# Design review: an antibody Fv against an EfeO-type cupredoxin-like protein

The target is an EfeO-type cupredoxin-like domain-containing protein from a Gemmatimonadales bacterium.

Target sequence: MHRRSWILVFMLLLAGSACGGSRAETPGPDDNPVLVVVTNNYALAMEISVIGAGTTHRLGTVDPGTSGRFTVPPGMIGGGPLEFRANPPPRANERVQAQSGRILVAPGAIVDFVITPRLFNSTATLRP

Starting Fv, numbered sequentially along each chain: VH: EVQLQQSGPELVKPGASVKISCKASGYILYGLPFNWMKQSPEKSLEWIGEIYLGTGKTTDNQKFKAKATLTVDKSSSTAYMQLKSLTSEDSAVYYCARNNLSYWGQGTSVTVSS VL: DIVLTQSPASLAVSLGQRATISCRASESVIYEGVNYLQWYQQKPGQPPKVLIYAADYLKSGVPARFSGSGSGTDFSLNIHPVEEDDIAMYFCQQHLKPPWTFGGGTKLEIK

Modelled complex:
């Protein structure tokens, strides 16, 4: 065997490890995004945010009676539990919000956040 | 995009039963109920009830409780409504829709004739 | 049951003019500052389509010539200017408490 054959095999193995094996030590949300599917059963459009890892991040808006899909920021994955919240638009005179409760997620998870008609029973669950 | 596809028109005799289907595609069915409505030619829309795909939980309009039975099949993302003991008063277009009634099926015409 | 009464049942309006449709609820549809009242358009042979939610919020993609107003028990849908594409049935719907109920509908025609 000459050194060129070993280099090619080693480089292919390193590329495979860089894509999979080495990332197992530091699982990257960039390779395995966490999605949240938000279903809005409330009467108003709701602004969705995610709280965790010491930060709050706005995800977007979901109209009444619809669902929206959002990617959780990769930097929030693995920093402890997340909580999803939904707030009505600023024009509304109410101070209510929907809160999912705390949920632990792993890279590649899909979370279903259901906003209930009266908000207080809103929940997040992991999709099987 | 959520799409709701209902089963085709039904022509049936009095006393029979029919089962109308409503299949959701391109959408995640957890957390939004399927609603069912009746629209007769001379009346406004009437809400029959709702059913959640994930739990099978229903809320029914008492007016329709003896007439309509709501079920779901999670594996096919399909809701069903069975109408029993049909009379001419049951002739109408029946719609399925998602919560807050934002996405509607195309409607299913049911005609009950002797 | 919360009864919704629409008026008029039929309305003929010249192109470019204003159409106003009224909806009155038998009891208030407000919960925690929000009106649980929606407006729908239904064209012949089609399912209903949401125009307005929570009494006065315009649904995304609906033309700005549609607007809603009112609170509690008295609501209005306005169309200005009326266009030929607006020929349809219109109705209100409450979803504060079951059973969900609809108004009797208003047929809009062009003079």
């Amino acid at each position: 065997m000459h050194r060129r054959s070993w280099i090619l095999v080693f480089m292919l193995l390193l590329a495979g490890s860089a894509c999979g094996g080495s990332r197992a030590e530091t699982p990257g949300p960039d390779d395995n995004p966490v999605l949240v599917v938000v279903t809005n059963n409330y009467a108003l459009a709701m602004e969705i945010s995610v709280i965790g890892a010491g930060t709050t991040h706005r995800l977007g808006t979901v109209d009444p009676g619809t669902s929206g899909r959002f990617t959780v920021p990769p930097g929030m994955i693995g920093g402890g539990p997340l909580e999803f919240r939904a707030n009505p638009p600023p024009r509304a005179n109410e101070r209510v919000q929907a809160q999912s409760g705390r949920i632990l997620v792993a890279p590649g998870a899909i979370v279903d956040f259901v906003i209930t008609p009266r908000l207080f029973n809103s929940t997040a669950t992991l999709r099987p | 995009e959520v799409q709701l596809q209902q089963s085709g028109p039904e022509l049936v005799k009095p006393g029979a039963s029919v089962k109308i289907s409503c299949k959701a595609s391109g959408y995640i069915l957890y957390g939004l109920p399927f609603n069912w409505m009746k629209q007769s030619p001379e009346k406004s829309l009437e809400w029959i009830g709702e059913i959640y795909l994930g739990t099978g939980k229903t809320t029914d309009n008492q007016k329709f409780k003896a007439k309509a039975t709501l079920t779901v099949d999670k594996s096919s993302s399909t809701a069903y409504m069975q109408l029993k003991s049909l009379t001419s008063e049951d002739s109408a277009v029946y719609y399925c829709a998602r919560n807050n009634l934002s996405y509607w099926g195309q409607g299913t015409s049911v005609t009950v004739s002797s | 049951d919360i009864v919704l009464t629409q008026s008029p049942a039929s309305l003929a309006v010249s192109l470019g003019q204003r159409a106003t449709i009224s909806c009155r609820a038998s009891e208030s549809v407000i919960y925690e500052g929000v009106n649980y009242l929606q407006w729908y358009q239904q064209k012949p042979g089609q399912p209903p389509k949401v125009l307005i939610y929570a009494a006065d919020y315009l649904k995304s993609g609906v033309p700005a010539r549609f607007s809603g107003s009112g609170s509690g028990t008295d609501f209005s849908l306005n169309i200005h200017p009326v266009e030929e594409d607006d020929i349809a049935m219109y109705f209100c719907q409450q979803h504060l408490k079951p059973p969900w109920t609809f108004g009797g509908g208003t047929k809009l025609e062009i003079k």

Nothing here comes from an assay; all structures and effects on binding are predicted by a model.

1. Heavy-chain I28F with light-chain Y36R+A54I is predicted to bind far worse than the starting design, which is the first reference. In that design, light-chain Tyr36 rests against target Ala43 and Arg118, light-chain Ala54 meets target Leu44, and heavy-chain Ile28 grazes target Arg127. An arginine beside Arg118 could be repelled, and an isoleucine could crowd Leu44, but the variant has no reliable placement to confirm either idea.

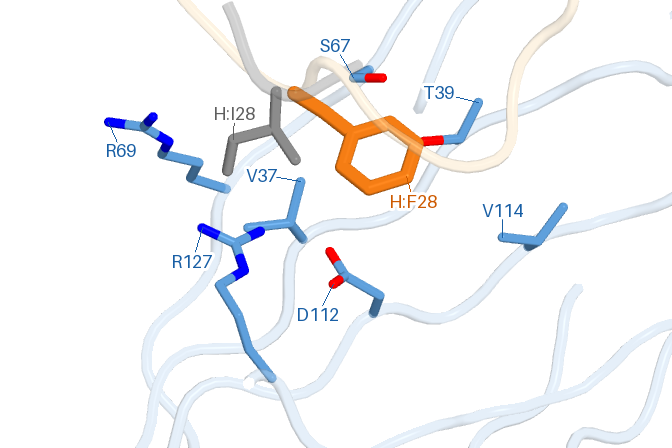
Heavy-chain I28F, overlaid on the reference pose near target Val37 and Arg127, with the old side chain gray, the new one orange and target residues blue. The close-ups each come from a single predicted structure, whose polar contacts are dashed; the text follows the consensus of the predictions, so the two can differ.

2. The binder bearing heavy-chain G31W and light-chain H95Y+L96Y is expected to hold the target much less well than the reference. Heavy-chain Gly31 and light-chain Leu96 originally hydrogen-bond through their backbones to target Asn41 and Arg118, respectively, while light-chain His95 touches target Ala43. Three larger aromatics may overfill these close approaches, though the variant's position is too uncertain to tell.

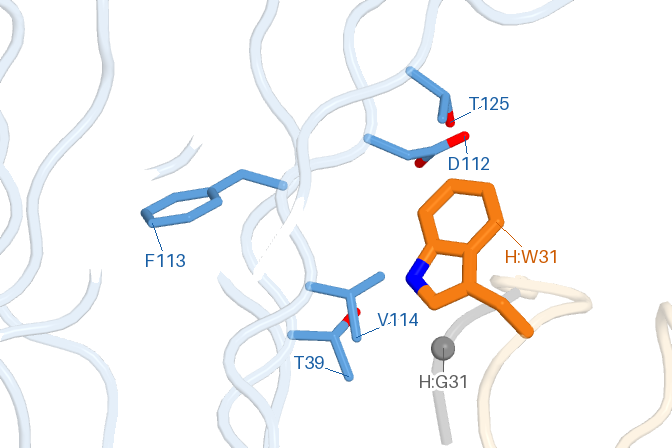
Heavy-chain G31W, overlaid on the reference pose near target Thr39, Asp112 and Val114.

3. With light-chain Y36F+K59Q+H95F, computed binding comes out weaker than for the reference. Light-chain Tyr36 and His95 both lie against target Ala43, whereas Lys59 of that chain only brushes target Thr66. The phenylalanines keep rings but remove polar groups, which may matter here; without a dependable pose, the cause stays open.

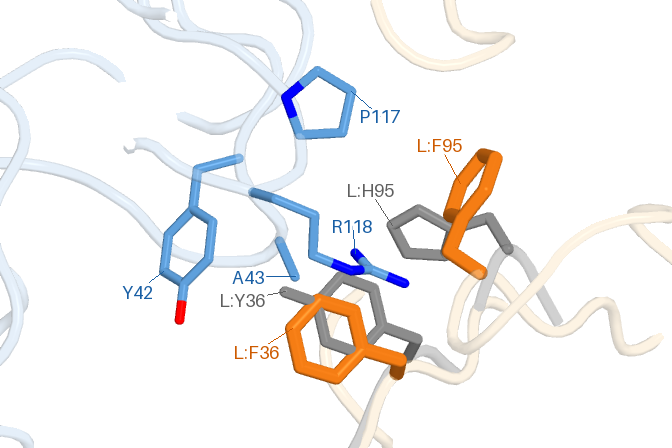
Light-chain Y36F+H95F beside target Tyr42, Ala43, Pro117 and Arg118.

4. The modelled interaction of the heavy-chain I28T+N100L variant gains strength over the reference. In heavy-chain CDR3, Asn100 gives up a hydrogen bond to the backbone of target Tyr42, and its replacement leucine nestles against target Asn41, Pro64 and Gly65. Heavy-chain Thr28 makes no lasting contact, so the leucine's packing is the likelier cause, although it is not tested alone. Both substitutions enter the new reference.

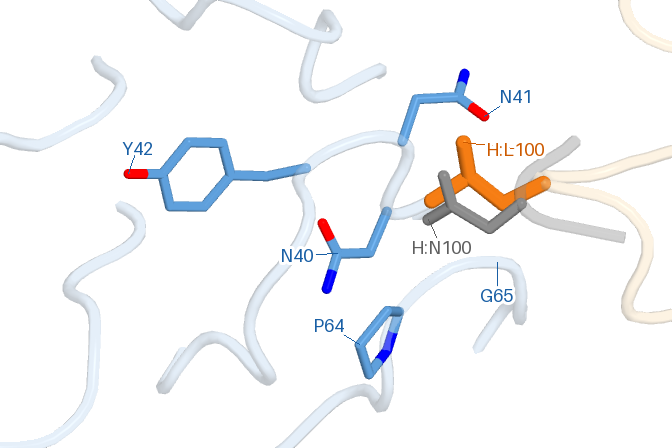
Heavy-chain N100L among target Asn41, Tyr42, Pro64 and Gly65.

5. Light-chain Y53W is expected to weaken the complex greatly. Although it is a framework residue, light-chain Tyr53 covers target Leu44, Ala45 and Pro64. With tryptophan the binder cannot be placed with confidence, suggesting that the wider ring fits this nonpolar patch poorly.

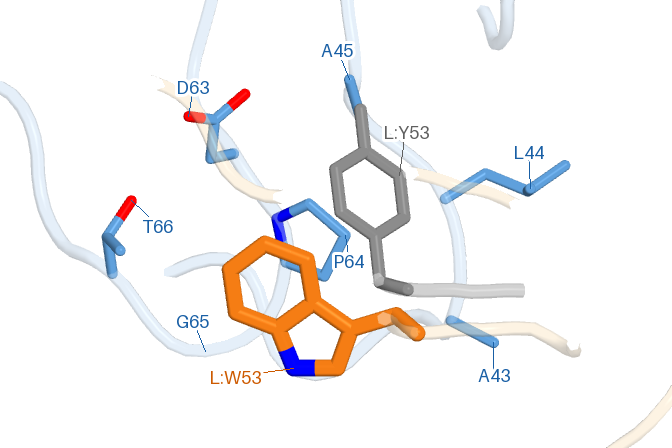
Light-chain Y53W beside target Leu44, Ala45 and Pro64.

6. For light-chain Y53L+H95M, the prediction is that binding worsens sharply. Both substitutions replace rings with aliphatic side chains, the first over target Leu44, Ala45 and Pro64 and the second at target Ala43. No trustworthy pose emerges. The original flat shapes may suit these surfaces, but the two effects cannot be separated.

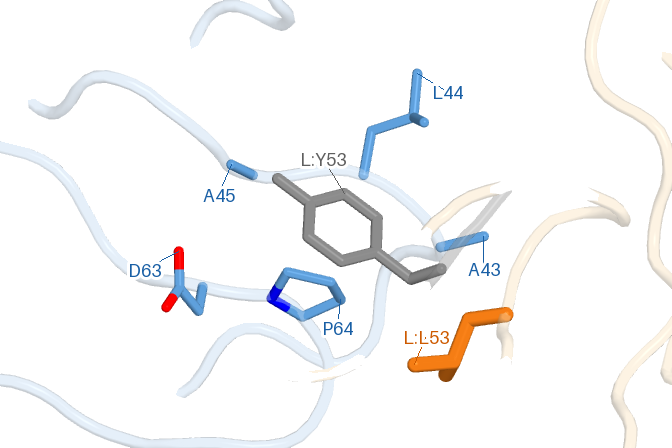
Light-chain Y53L near target Leu44, Ala45 and Pro64.

7. The binder bearing heavy-chain S102T is predicted to hold the target better than the reference, and replaces it. The serine touches target Gly65 and hydrogen-bonds to its backbone; the threonine keeps only the packing in this model. Heavy-chain Leu32 also loses contact with target Thr39. These contacts do not explain the gain, though a branched side chain might steady the loop.

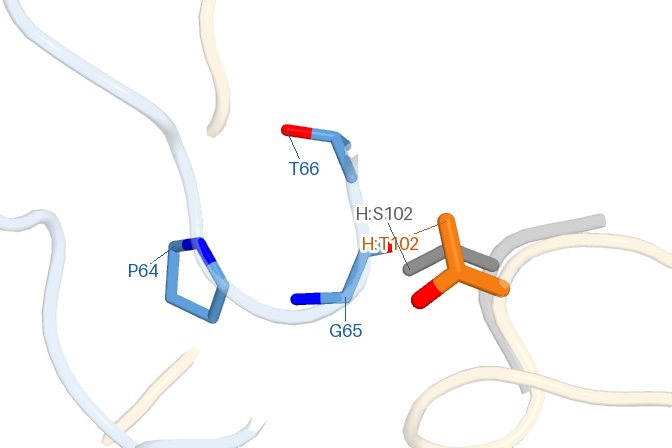
Heavy-chain S102T beside target Pro64, Gly65 and Thr66.

8. With heavy-chain L32W, predicted binding comes out weaker than for the reference. The tryptophan keeps the leucine's contact with target Asn41 and also reaches target Thr39. However, heavy-chain Tyr27 trades target Asp112 for Val37, and heavy-chain Leu29 leaves target Val114. The added bulk appears to cost more in the surrounding loop than it earns locally.

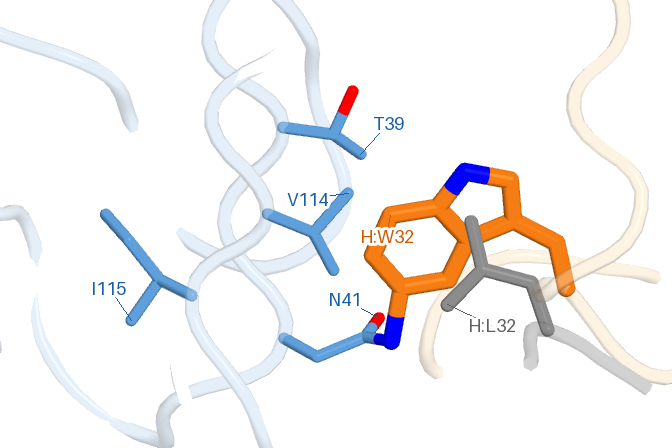
Heavy-chain L32W near target Thr39, Asn41 and Val114.

9. The variant combining heavy-chain P33H with light-chain I30L+L96D gains computed binding strength over the reference. Light-chain Asp96 keeps the backbone hydrogen bond to target Arg118 and adds a salt bridge that leucine cannot form. The other two positions make no steady contact before or after, so charge pairing is the simplest explanation. Indirect effects remain possible, since heavy-chain CDR1 rearranges its contacts and its Tyr30 gains a backbone hydrogen bond to target Thr39. All three substitutions carry forward.

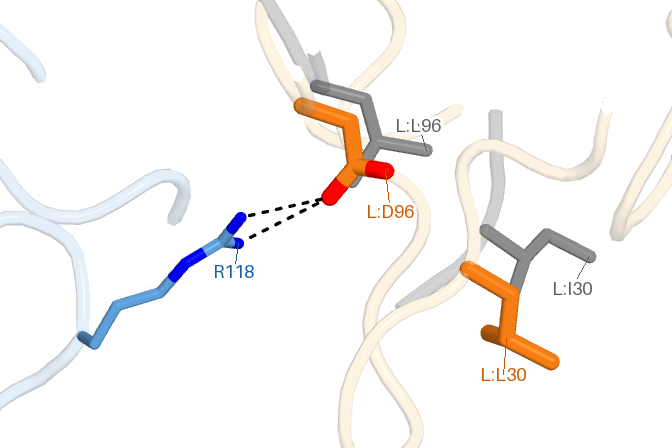
Light-chain I30L+L96D with target Arg118.

10. Light-chain Y36L+Y57D is expected to weaken the complex. In the reference, light-chain Tyr36 lies against target Ala43 and Arg118 and hydrogen-bonds to Arg118 and the Pro117 backbone. Light-chain Tyr57 spans target Leu44, Pro89 and Arg91. Both shorter replacements scarcely reach the target, and the aspartate forms no salt bridge with Arg91, so an opposite charge nearby seems a poor exchange for packing.

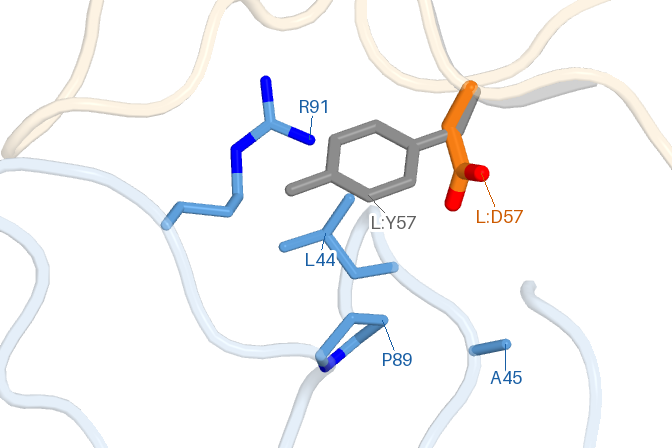
Light-chain Y57D near target Leu44, Pro89 and Arg91.

11. For heavy-chain Y30I, predicted binding holds about level, and the reference stays. The isoleucine retains the backbone hydrogen bond to target Thr39 and the contact with target Asp112, but misses target Val114. Light-chain Tyr36 also loses its bond to target Pro117. The tolerance may reflect the main-chain bond, which needs no ring.

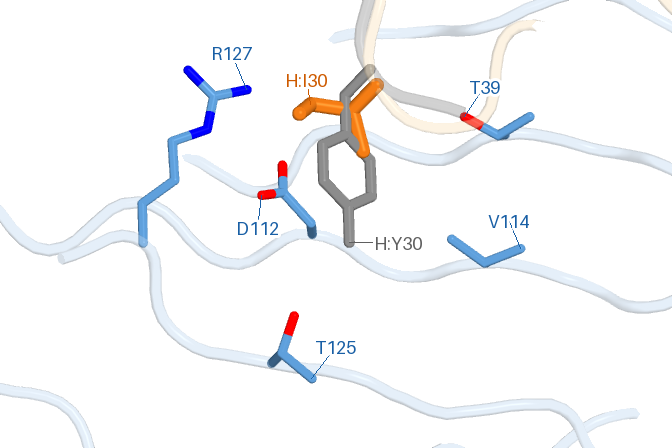
Heavy-chain Y30I beside target Thr39, Asp112 and Val114.

12. The binder bearing light-chain Y31L is modelled as gripping the target less well than the reference. Leucine still touches target Arg118, as tyrosine does, but light-chain Asp96 loses its backbone bond to that arginine. Light-chain Tyr36 also loses its bond to target Pro117, and heavy-chain Tyr30 leaves target Val114. The ring at light-chain position 31 may help organize the contacts around Arg118.

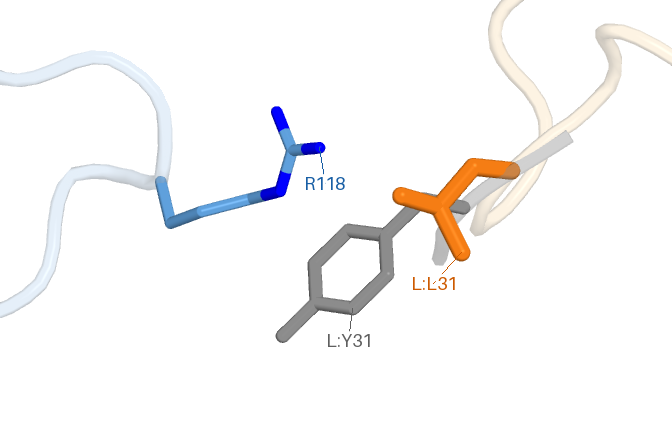
Light-chain Y31L with target Arg118.

13. With heavy-chain Y27W+L100F and light-chain Y57V, computed binding comes out far weaker than for the reference. Three contact sites change together: heavy-chain Tyr27 on target Arg69, heavy-chain Leu100 on target Asn41, Pro64 and Gly65, and light-chain Tyr57 on target Leu44, Pro89 and Arg91. The variant finds no convincing orientation, and this result alone cannot apportion the loss.

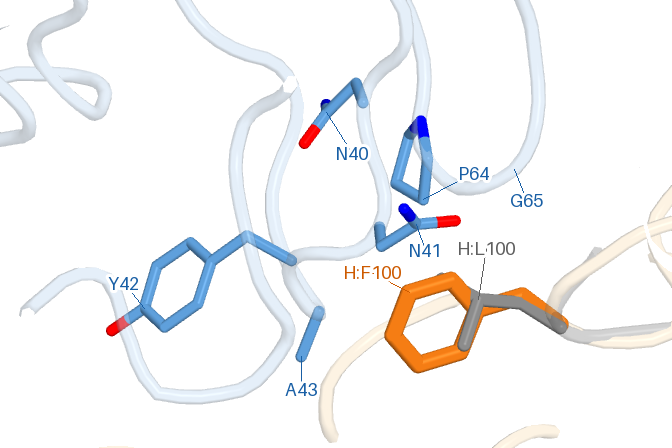
Heavy-chain L100F, overlaid on the reference pose near target Asn41, Pro64 and Gly65.

14. The predicted interaction of the variant with only heavy-chain L100F loses much strength against the reference. The phenylalanine touches target Ala43 in place of the leucine's partners, Asn41, Pro64 and Gly65, and neighboring CDR3 contacts shift. A rigid ring apparently cannot settle where leucine does. This substitution could be enough to account for the previous result.

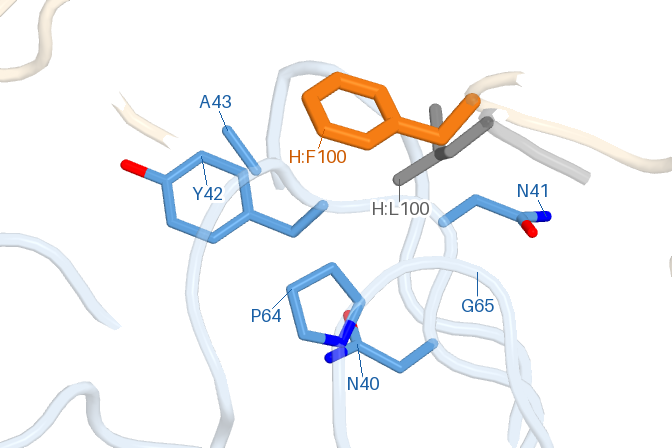
Heavy-chain L100F among target Asn41, Ala43, Pro64 and Gly65.

15. Light-chain Y36A+Y53W+Y57R is expected to weaken the complex severely. On the light chain, Ala36 keeps none of the tyrosine's contacts, while Trp53 still meets target Pro64. Light-chain Arg57 forms a salt bridge with target Glu94, but loses target Pro89 and brings positive charge close to target Arg91. The binder shifts, and heavy-chain hydrogen bonds to target Thr39 and Gly65 disappear. Lost contacts and repulsion plausibly outweigh the new bridge.

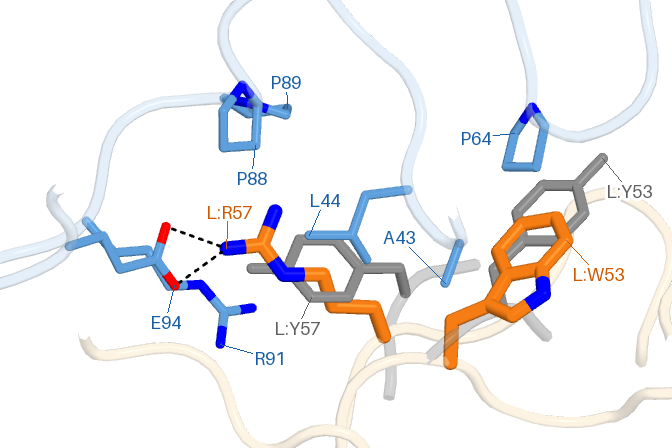
Light-chain Y53W+Y57R near target Leu44, Pro64, Arg91 and Glu94.

16. For heavy-chain L100R with light-chain Y36F, modelled binding is about unchanged, and neither substitution is kept. The flexible arginine preserves the leucine's contacts, extends to target Tyr42 and Ala43, and hydrogen-bonds to the target backbone at Asn41 and Tyr42. Light-chain Phe36 touches target Tyr42 and Ala43 but, lacking a hydroxyl, loses the bonds to target Pro117 and Arg118. A gain may offset a loss, though neither is isolated.

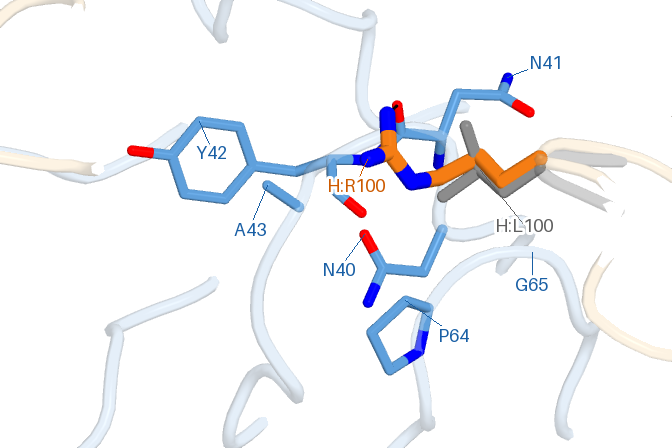
Heavy-chain L100R near target Asn41, Tyr42 and Pro64, with the reference binder overlaid on the new pose.

17. The binder bearing heavy-chain L100I and light-chain G33Y+Y57V is predicted to attach more weakly than the reference. The isoleucine keeps the leucine's partners, and light-chain Tyr33 leans on target Glu94, which glycine hardly reaches. Light-chain Val57, however, only skims target Leu44 and Arg91, and light-chain Val34 also loses Leu44. Thinner coverage of that patch is a likely, unproven cause.

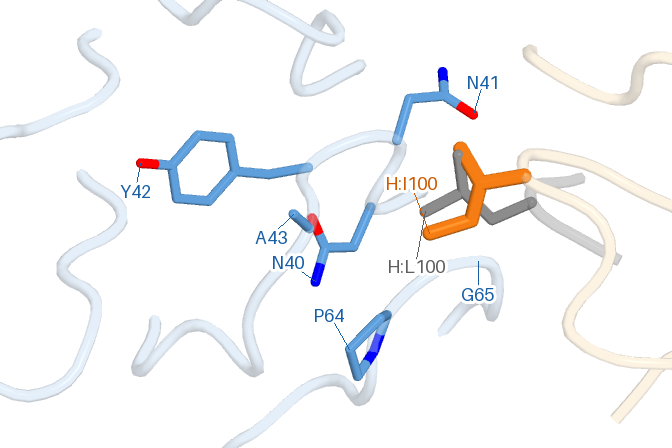
Heavy-chain L100I among target Asn41, Pro64 and Gly65.

The best design overall is variant 9, carrying heavy-chain I28T+P33H+N100L+S102T and light-chain I30L+L96D. It is predicted to bind far better than the start, with a confidently modelled interface.

Final sequence: VH: EVQLQQSGPELVKPGASVKISCKASGYTLYGLHFNWMKQSPEKSLEWIGEIYLGTGKTTDNQKFKAKATLTVDKSSSTAYMQLKSLTSEDSAVYYCARNLLTYWGQGTSVTVSS VL: DIVLTQSPASLAVSLGQRATISCRASESVLYEGVNYLQWYQQKPGQPPKVLIYAADYLKSGVPARFSGSGSGTDFSLNIHPVEEDDIAMYFCQQHDKPPWTFGGGTKLEIK

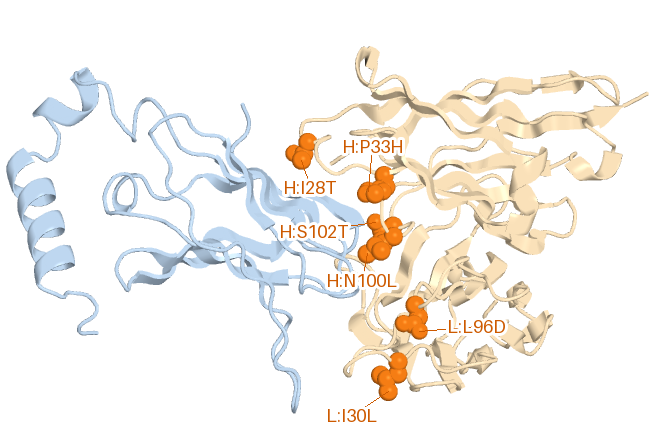
The final complex, with the target pale blue, the binder pale orange and side chains that differ from the start as orange spheres.

On the heavy chain, the predictions favor leucine at position 100, against target Asn41, Pro64 and Gly65, with arginine a possible alternative. They also favor Thr102, which hydrogen-bonds to the target backbone at Pro64 and Gly65 in the final model. Heavy-chain position 30 bonds to target Thr39 through its backbone and accepts tyrosine or isoleucine.

On the light chain, the predictions favor surrounding target Arg118 with Tyr31, Tyr36 and an acidic Asp96. They also favor keeping Tyr53 on target Pro64, His95 on target Ala43, Tyr57 across target Leu44, Pro89 and Arg91, and the untested Asp56 paired with that arginine. Several of these preferences rest on combined substitutions.

The clearest changes to avoid, each predicted to weaken binding alone, are heavy-chain L100F and L32W and light-chain Y53W and Y31L. Variants that shorten light-chain Tyr36 or Tyr57, or put arginine at either position near the target's own arginines, also fare worse in the predictions.